Nanobody variants against Paenibacillus holo-[acyl-carrier-protein] synthase

A tryptophan, the only one in the target sequence, marks a largely helical site on holo-[acyl-carrier-protein] synthase from Paenibacillus. A series of variants of a 118-residue nanobody was ranked against this target. All structures and outcomes described here came from model predictions, and none from experiment.

Target sequence: MIRGIGMDLVSISFVEQMLEKCGELFVQQYYSMEERELFACKKRHAEHFLAGRFAAKEALLKAIGTGMNCELDWNELEFLNHPGGQPYLVRSRSLEPYVQQQDSIHVSISHHGDYAAAFIIIESSQ

Starting nanobody: EVQLVESGGGLVQPGRSLTLSCAASGFTVSNRLMGWYRQAPGKQRELVAAIAREVIQYADSVKGRFTISRDNAKNSIYLQMNSLRPEDTALYYCARIIFIGNRELFVWGQGTQVTVSS

Predicted starting complex, target first:
Amino acid sequence: MIRGIGMDLVSISFVEQMLEKCGELFVQQYYSMEERELFACKKRHAEHFLAGRFAAKEALLKAIGTGMNCELDWNELEFLNHPGGQPYLVRSRSLEPYVQQQDSIHVSISHHGDYAAAFIIIESSQ
Amino acid sequence: EVQLVESGGGLVQPGRSLTLSCAASGFTVSNRLMGWYRQAPGKQRELVAAIAREVIQYADSVKGRFTISRDNAKNSIYLQMNSLRPEDTALYYCARIIFIGNRELFVWGQGTQVTVSS
Repeated sequence: MIRGIGMDLVSISFVEQMLEKCGELFVQQYYSMEERELFACKKRHAEHFLAGRFAAKEALLKAIGTGMNCELDWNELEFLNHPGGQPYLVRSRSLEPYVQQQDSIHVSISHHGDYAAAFIIIESSQ
Repeated sequence: EVQLVESGGGLVQPGRSLTLSCAASGFTVSNRLMGWYRQAPGKQRELVAAIAREVIQYADSVKGRFTISRDNAKNSIYLQMNSLRPEDTALYYCARIIFIGNRELFVWGQGTQVTVSS
């Protein structure tokens, strides 16, 4: 049973602007240490990577249904890739109030033009 | 409800020190992007200092004189202002800085006045 759905679009130009204006302040606030390490290794399209993760985090918050009132720290939300390139959400203790242990979280991230898009489905096993 | 309340402003002589405090309610300051801004008469509001989880940034005009810090237990941020100059005279605002929905958003406090004069 689907417990929640979220989608978001993030302007890659917006992420580029934030990197120029705020640099490490922006990155440290919105990305986990592991995500920041992956970003630091990118030679090209680093802003595409960051925009995709930003969109995924916004989509996750929409799927949870809490919006801006959520007490989750964005840099504790962590999206990594399986060896085949599929994105996934790292389950953490900070998510326990919002998703049940047995819930499945499905993630899709895509890029086109100036946008990154992310789609999140939270599925109950019950 | 989200609130930021500044305190610690006042009148001081040049070369002296002040500490500004900003108490937050309705959210936790831990790991949040927070900052101090100031607005002198007839001027635009400008960033003085910002703090994220581990990164701190200062305006060039205050580097080496001002220190931003965070106390998670008191849910507060501080601005230690040393070697104050007359040009530091301004209304000082605490802010939470939020990037969301392709926008930069602010939660502002009411401000606390700092006046540096003989």

Each variant carried one change to the baseline, meaning the best design up to that point. Residues are numbered sequentially along each chain, without an antibody numbering scheme.

Val55→Met lengthened a side chain in the nanobody's CDR2. The starting design could not be placed reliably on the target, so the valine's contacts were unknown. In terms of predicted binding, the change was a step backward from the baseline. The variant had no dependable placement either, leaving no contacts to explain the loss, and valine stayed.

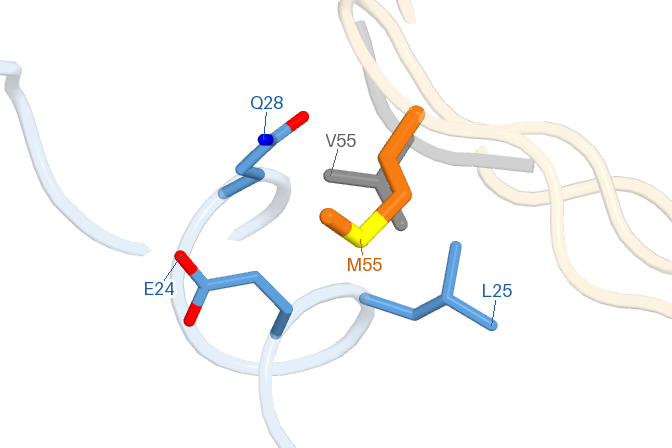
Val55→Met, with the old side chain in gray, the new one in orange and target residues Glu24, Leu25 and Gln28 in blue. Only one of the repeated predictions is pictured each time, with dashes for its possible hydrogen bonds; a bond that most other predictions lack is treated as absent in the text.

Val55→Leu replaced the same valine with a branched side chain one carbon larger. Relative to the baseline, it made the predicted interaction weaker. The binding geometry remained uncertain. Since methionine and leucine both fell short, the position may have preferred a compact residue, and valine was retained.

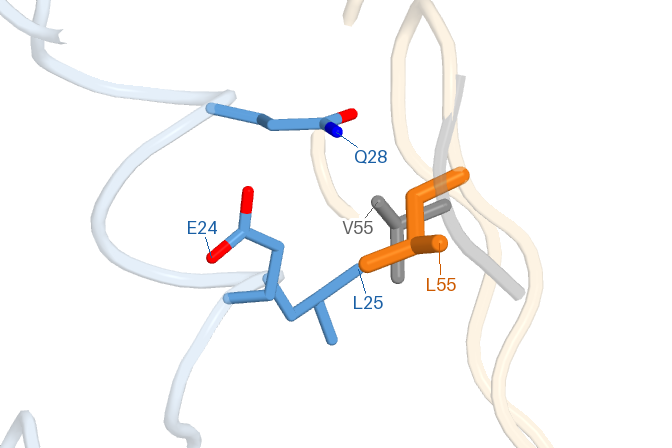
Val55→Leu with target residues Glu24, Leu25 and Gln28.

Phe99→Ile exchanged an aromatic ring in CDR3, whose contacts were likewise unknown, for a smaller aliphatic group. This variant was predicted to bind more strongly, and it became the baseline. The nanobody now took up a defined position, with Ile99 against the target's Phe14, Met18, Phe26, Tyr30 and Phe54 and its backbone hydrogen-bonded to Tyr30. Isoleucine probably fitted this hydrophobic pocket better than a broad, rigid ring did.

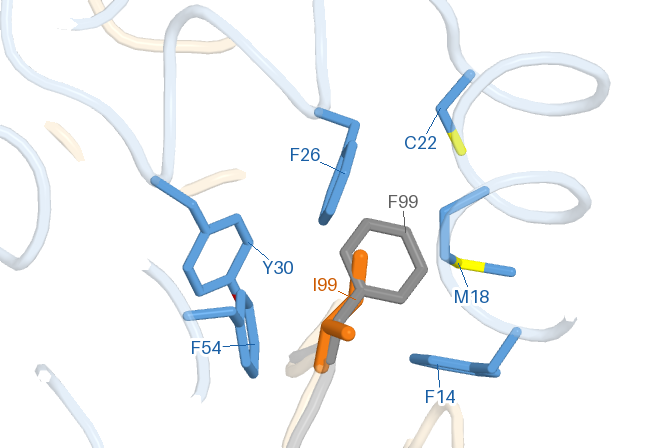
Phe99→Ile with target residues Phe14, Met18, Phe26, Tyr30 and Phe54.

Ile99→Trp put the largest aromatic side chain in place of the isoleucine occupying that pocket. Predicted binding worsened sharply. The nanobody no longer had a reliable position on the target. With both phenylalanine and tryptophan behind isoleucine, the pocket seemed to have limited room despite its aromatic lining, and Ile99 was kept.

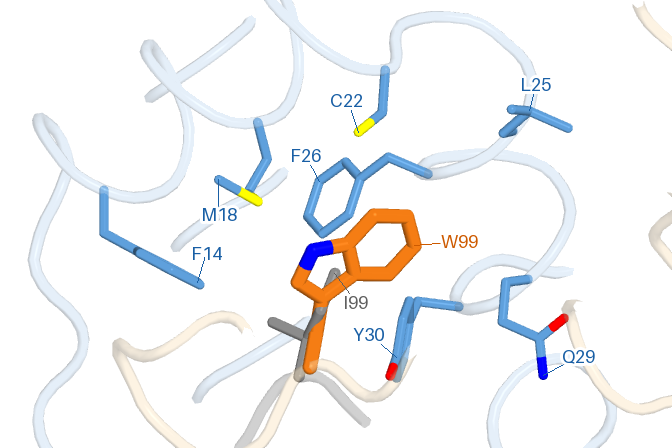
Ile99→Trp with target residues Phe14, Met18, Cys22, Phe26 and Tyr30.

Asn102→Asp altered a CDR3 residue that hydrogen-bonded to the backbone of the target's Leu9 and Ser11 and lay against Val10 and Phe14. When modelled, the variant underperformed the baseline by a wide margin and was dropped. No trustworthy complex emerged. Aspartate has nearly the shape of asparagine, but its charged side chain cannot donate a hydrogen bond, which probably spoiled the pairing with the target's strand.

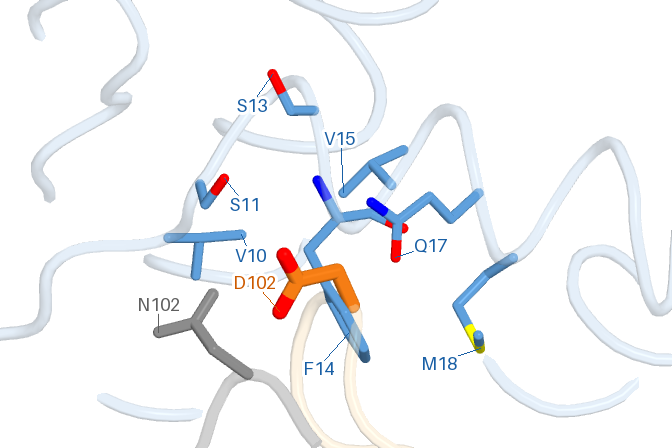
Asn102→Asp, laid onto the earlier design's pose, with target residues Val10, Ser11 and Phe14.

Asn102→Ile swapped the same strand-binding amide for a hydrocarbon side chain. For predicted binding, this was a long step backward from the baseline. The placement again became uncertain, and asparagine stayed. Isoleucine can offer packing but no side-chain hydrogen bonds, so both replacements suggested that the amide was what mattered.

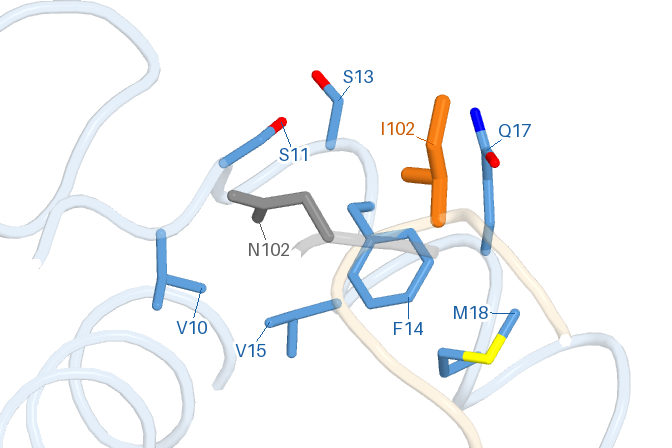
Asn102→Ile, laid onto the earlier design's pose, with target residues Val10, Ser11 and Phe14.

Arg32→Lys exchanged one positive residue for another in CDR1, where the arginine formed salt bridges with the target's Glu71 and Asp73. The modelled interaction was about as strong as the baseline's. Lysine only grazed those residues and Gln29, while the nanobody's Arg53 gained a salt bridge to the target's Glu76. The new pair may have compensated, or the original bridges may have contributed little. Arginine was retained.

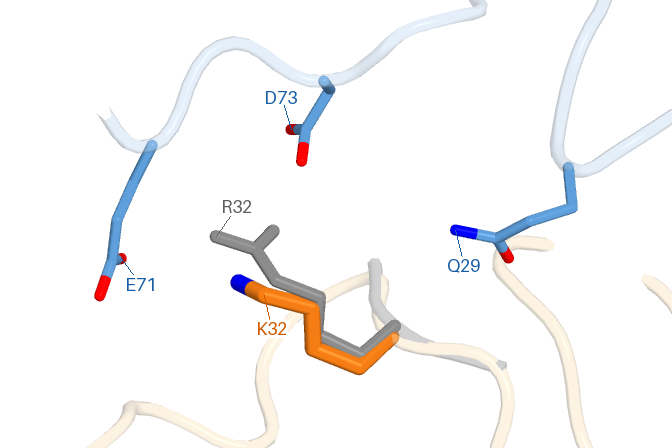
Arg32→Lys with target residues Gln29, Glu71 and Asp73.

Asn31→Tyr changed the neighboring CDR1 residue, which hydrogen-bonded to the target's Asp73 and, through its own backbone, to Gln29. The variant was expected to bind less strongly and was set aside. Tyrosine kept the backbone bond but lost the one to Asp73. The likely cost was giving up a polar contact without gaining any packing from the ring.

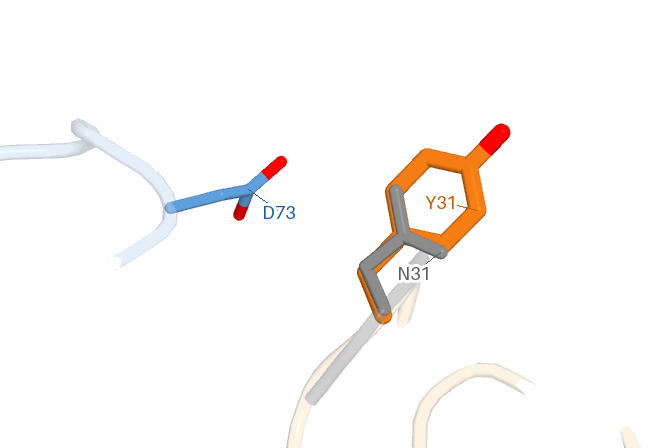
Asn31→Tyr with target residue Asp73.

Ile100→Tyr enlarged a CDR3 residue that made only glancing contact with the target's Glu58. Predicted binding improved greatly, and the variant became the baseline. The tyrosine rested against the target's Glu58, Gly67, Met68 and Trp74, the lone tryptophan. Its long, flat side chain apparently reached a surface that isoleucine could not, and a ring with a polar tip plausibly suited these partly charged surroundings.

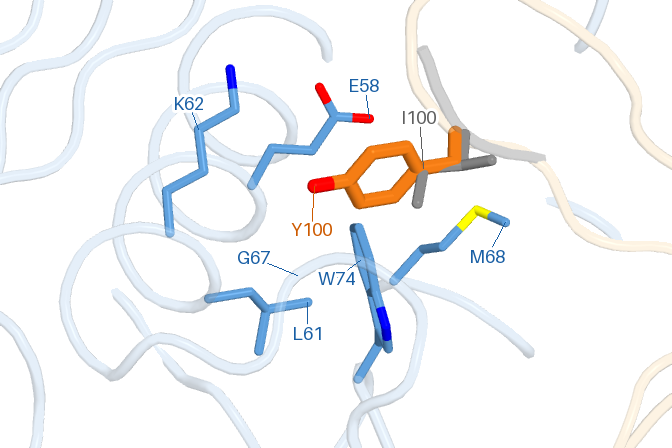
Ile100→Tyr with target residues Glu58, Gly67, Met68 and Trp74.

Tyr100→Gly removed the side chain lying against that surface. In the predictions, this nanobody underperformed the baseline. Glycine merely brushed the target's Phe54 and Glu58. Elsewhere the nanobody's Leu105 lost its packing against Met68, although its Arg53 gained a salt bridge to the target's Glu76. The result supported the idea that the ring's packing was useful, and Tyr100 stayed.

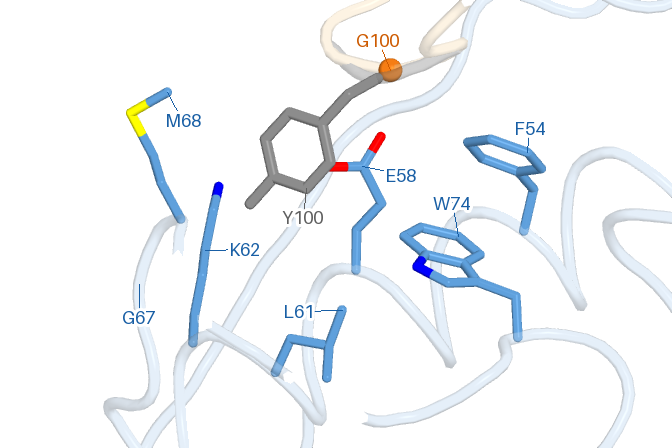
Tyr100→Gly with target residues Phe54, Glu58, Gly67, Met68 and Trp74.

Asn102→Asp was then made with Tyr100 present. In this baseline the asparagine still bonded to the backbone of the target's Leu9 and Ser11 and touched Val10. In terms of computed binding, the change was a major setback and was not kept. The nanobody again lacked a well-defined position, suggesting that the tyrosine's added packing could not make up for the missing amide.

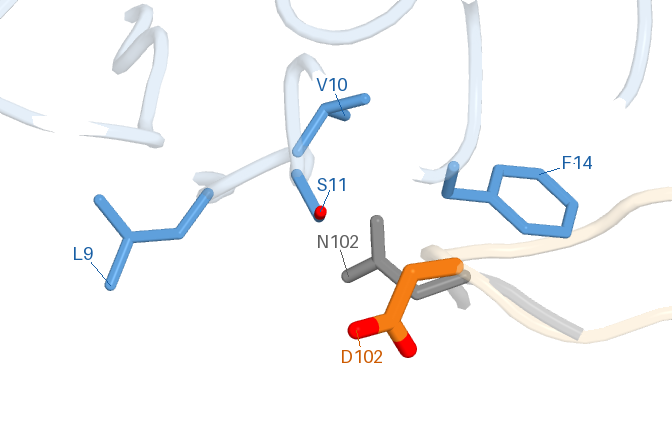
Asn102→Asp with target residues Leu9, Val10, Ser11 and Phe14.

Leu33→Gln introduced a polar group in CDR1, where leucine sat against Leu25 and Gln29 on a target helix. Compared with the baseline, it weakened the predicted interaction. Glutamine lost Leu25 and only skimmed the target's Gln29 and Tyr30, although the nanobody's Glu104 picked up packing against Lys21. This face of the helix seemed to need a hydrophobic partner, and the change was dropped.

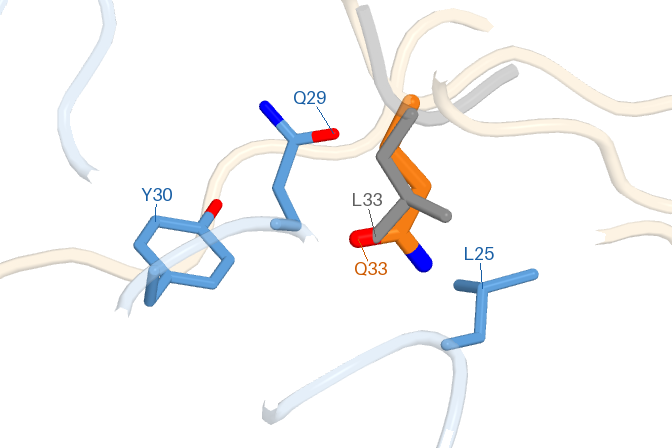
Leu33→Gln with target residues Leu25, Gln29 and Tyr30.

Ile56→Gln introduced the same polar group in CDR2, where isoleucine lightly touched the target's Leu25. The variant was predicted to bind about as strongly as the baseline. Glutamine made the same marginal contact, so the position probably lay too near the rim for its chemistry to matter much. The baseline was unchanged.

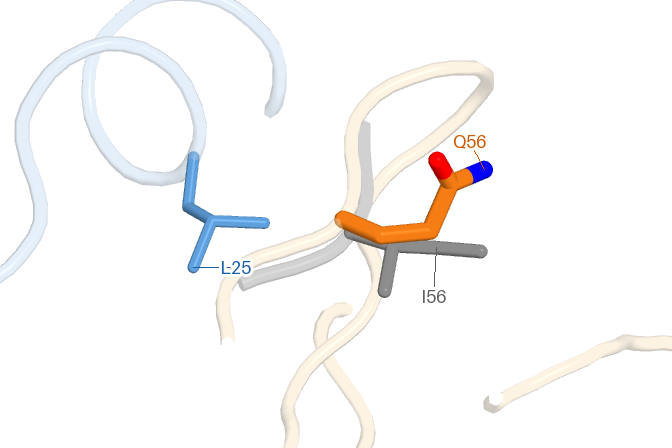
Ile56→Gln with target residue Leu25.

Arg32→Leu replaced the arginine paired with the target's Glu71 and Asp73 with an uncharged residue. Predicted binding held roughly steady. Leucine formed neither salt bridge and made just a faint contact with the target's Gln29. Together with the lysine variant, this suggested that the bridges added little, perhaps because water competes well for such charges. Arginine remained in the baseline.

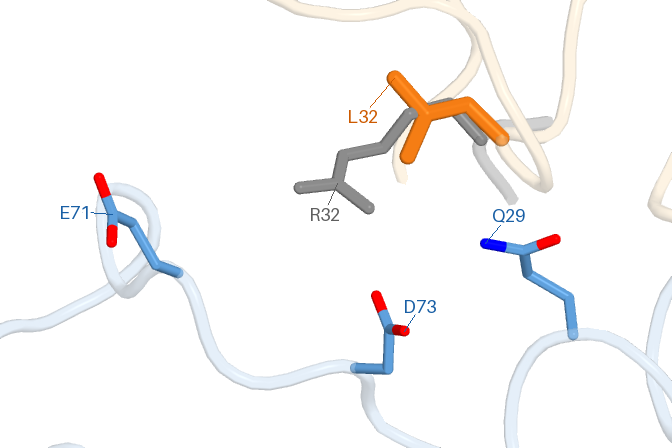
Arg32→Leu with target residues Gln29, Glu71 and Asp73.

Leu33→Phe placed an aromatic ring where leucine met the target's Leu25 and Gln29. As modelled, the variant outperformed the baseline and replaced it. Phenylalanine kept both contacts and reached the target's Cys22 as well. The nanobody's Ala50 also came against Leu25, while its Glu104 lost packing against Met18. Broader hydrophobic coverage of the helix was the likely benefit, consistent with the poorer showing of glutamine here.

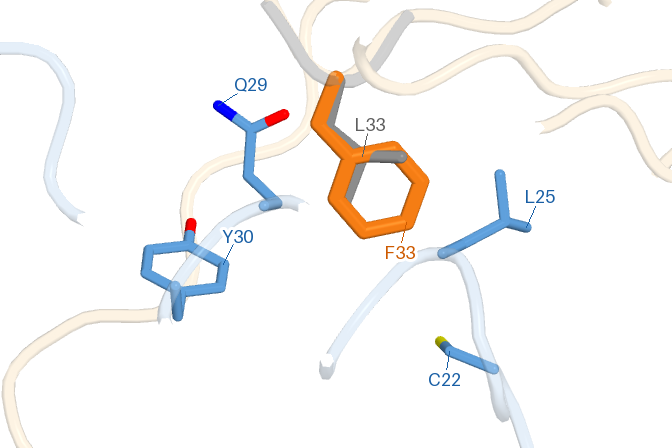
Leu33→Phe with target residues Cys22, Leu25, Gln29 and Tyr30.

Ala52→Gln lengthened a CDR2 residue that also rested on the target's Leu25 and Gln29. In predicted binding, it was a large step down from the baseline. Glutamine touched and hydrogen-bonded to Gln29, the nanobody's Phe33 gained a backbone bond to the same residue, and its Glu104 regained Met18. However, nanobody positions 50 and 52 both lost their packing against Leu25, as did Arg53 against the target's Asn75. The longer side chain probably disturbed a close fit that the new bonds could not replace, so alanine stayed.

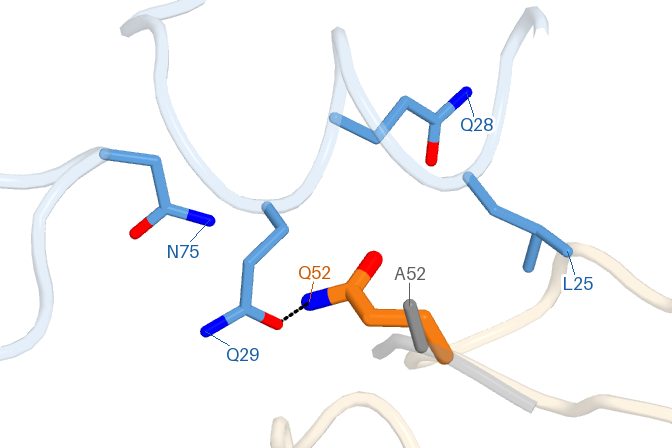
Ala52→Gln with target residues Leu25, Gln28, Gln29 and Asn75.

Glu104→Asp kept the charge but removed a carbon from a CDR3 residue that formed a salt bridge with the target's Lys21. Relative to the baseline, the predicted interaction became much weaker, and glutamate was retained. The variant could not be placed with confidence. Aspartate may have been too short to reach the lysine, though there were no reliable contacts to confirm this.

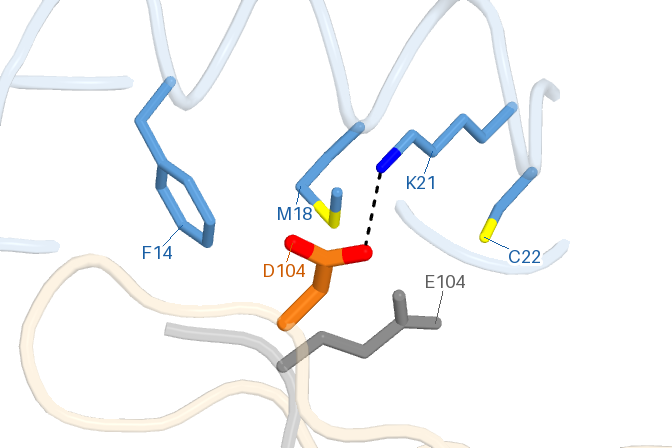
Glu104→Asp with target residues Phe14, Met18, Lys21 and Cys22.

The best design overall carried Phe99→Ile, Ile100→Tyr and Leu33→Phe. It ranked far above the start in predicted binding, and its interface was modelled with confidence.

Final nanobody: EVQLVESGGGLVQPGRSLTLSCAASGFTVSNRFMGWYRQAPGKQRELVAAIAREVIQYADSVKGRFTISRDNAKNSIYLQMNSLRPEDTALYYCARIIIYGNRELFVWGQGTQVTVSS

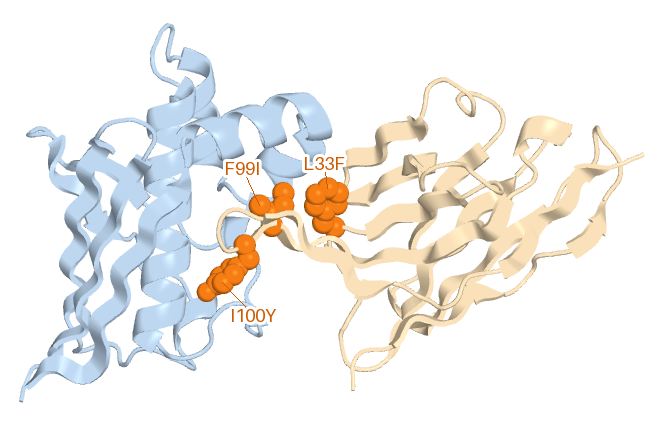
The whole final complex, with the target in pale blue, the nanobody in pale orange and the side chains that differ from the start as orange spheres.

The predictions favored a binder anchored through CDR3. Position 99 did best with a moderately sized aliphatic residue, isoleucine, in the pocket formed by the target's Phe14, Met18, Phe26, Tyr30 and Phe54. Position 100 did best with a tyrosine ring reaching the target's Met68 and Trp74. Two polar residues tolerated not even a close substitute: Asn102, whose amide met the target's strand backbone, and Glu104, which paired with the target's Lys21.

Along the target helix bearing Leu25 and Gln29, the predictions favored close hydrophobic packing, with an aromatic ring at binder position 33, a small alanine at 52 and a compact valine at 55. Asparagine, bonded to the target's Asp73, was preferred at 31, whereas positions 32 and 56 accepted the replacements tried. The changes to avoid, by these predictions, were aromatic bulk at 99 or 31, loss of the ring at 100, loss of the amide at 102, a shorter acid at 104, a polar glutamine at 33, and longer side chains at 52 or 55.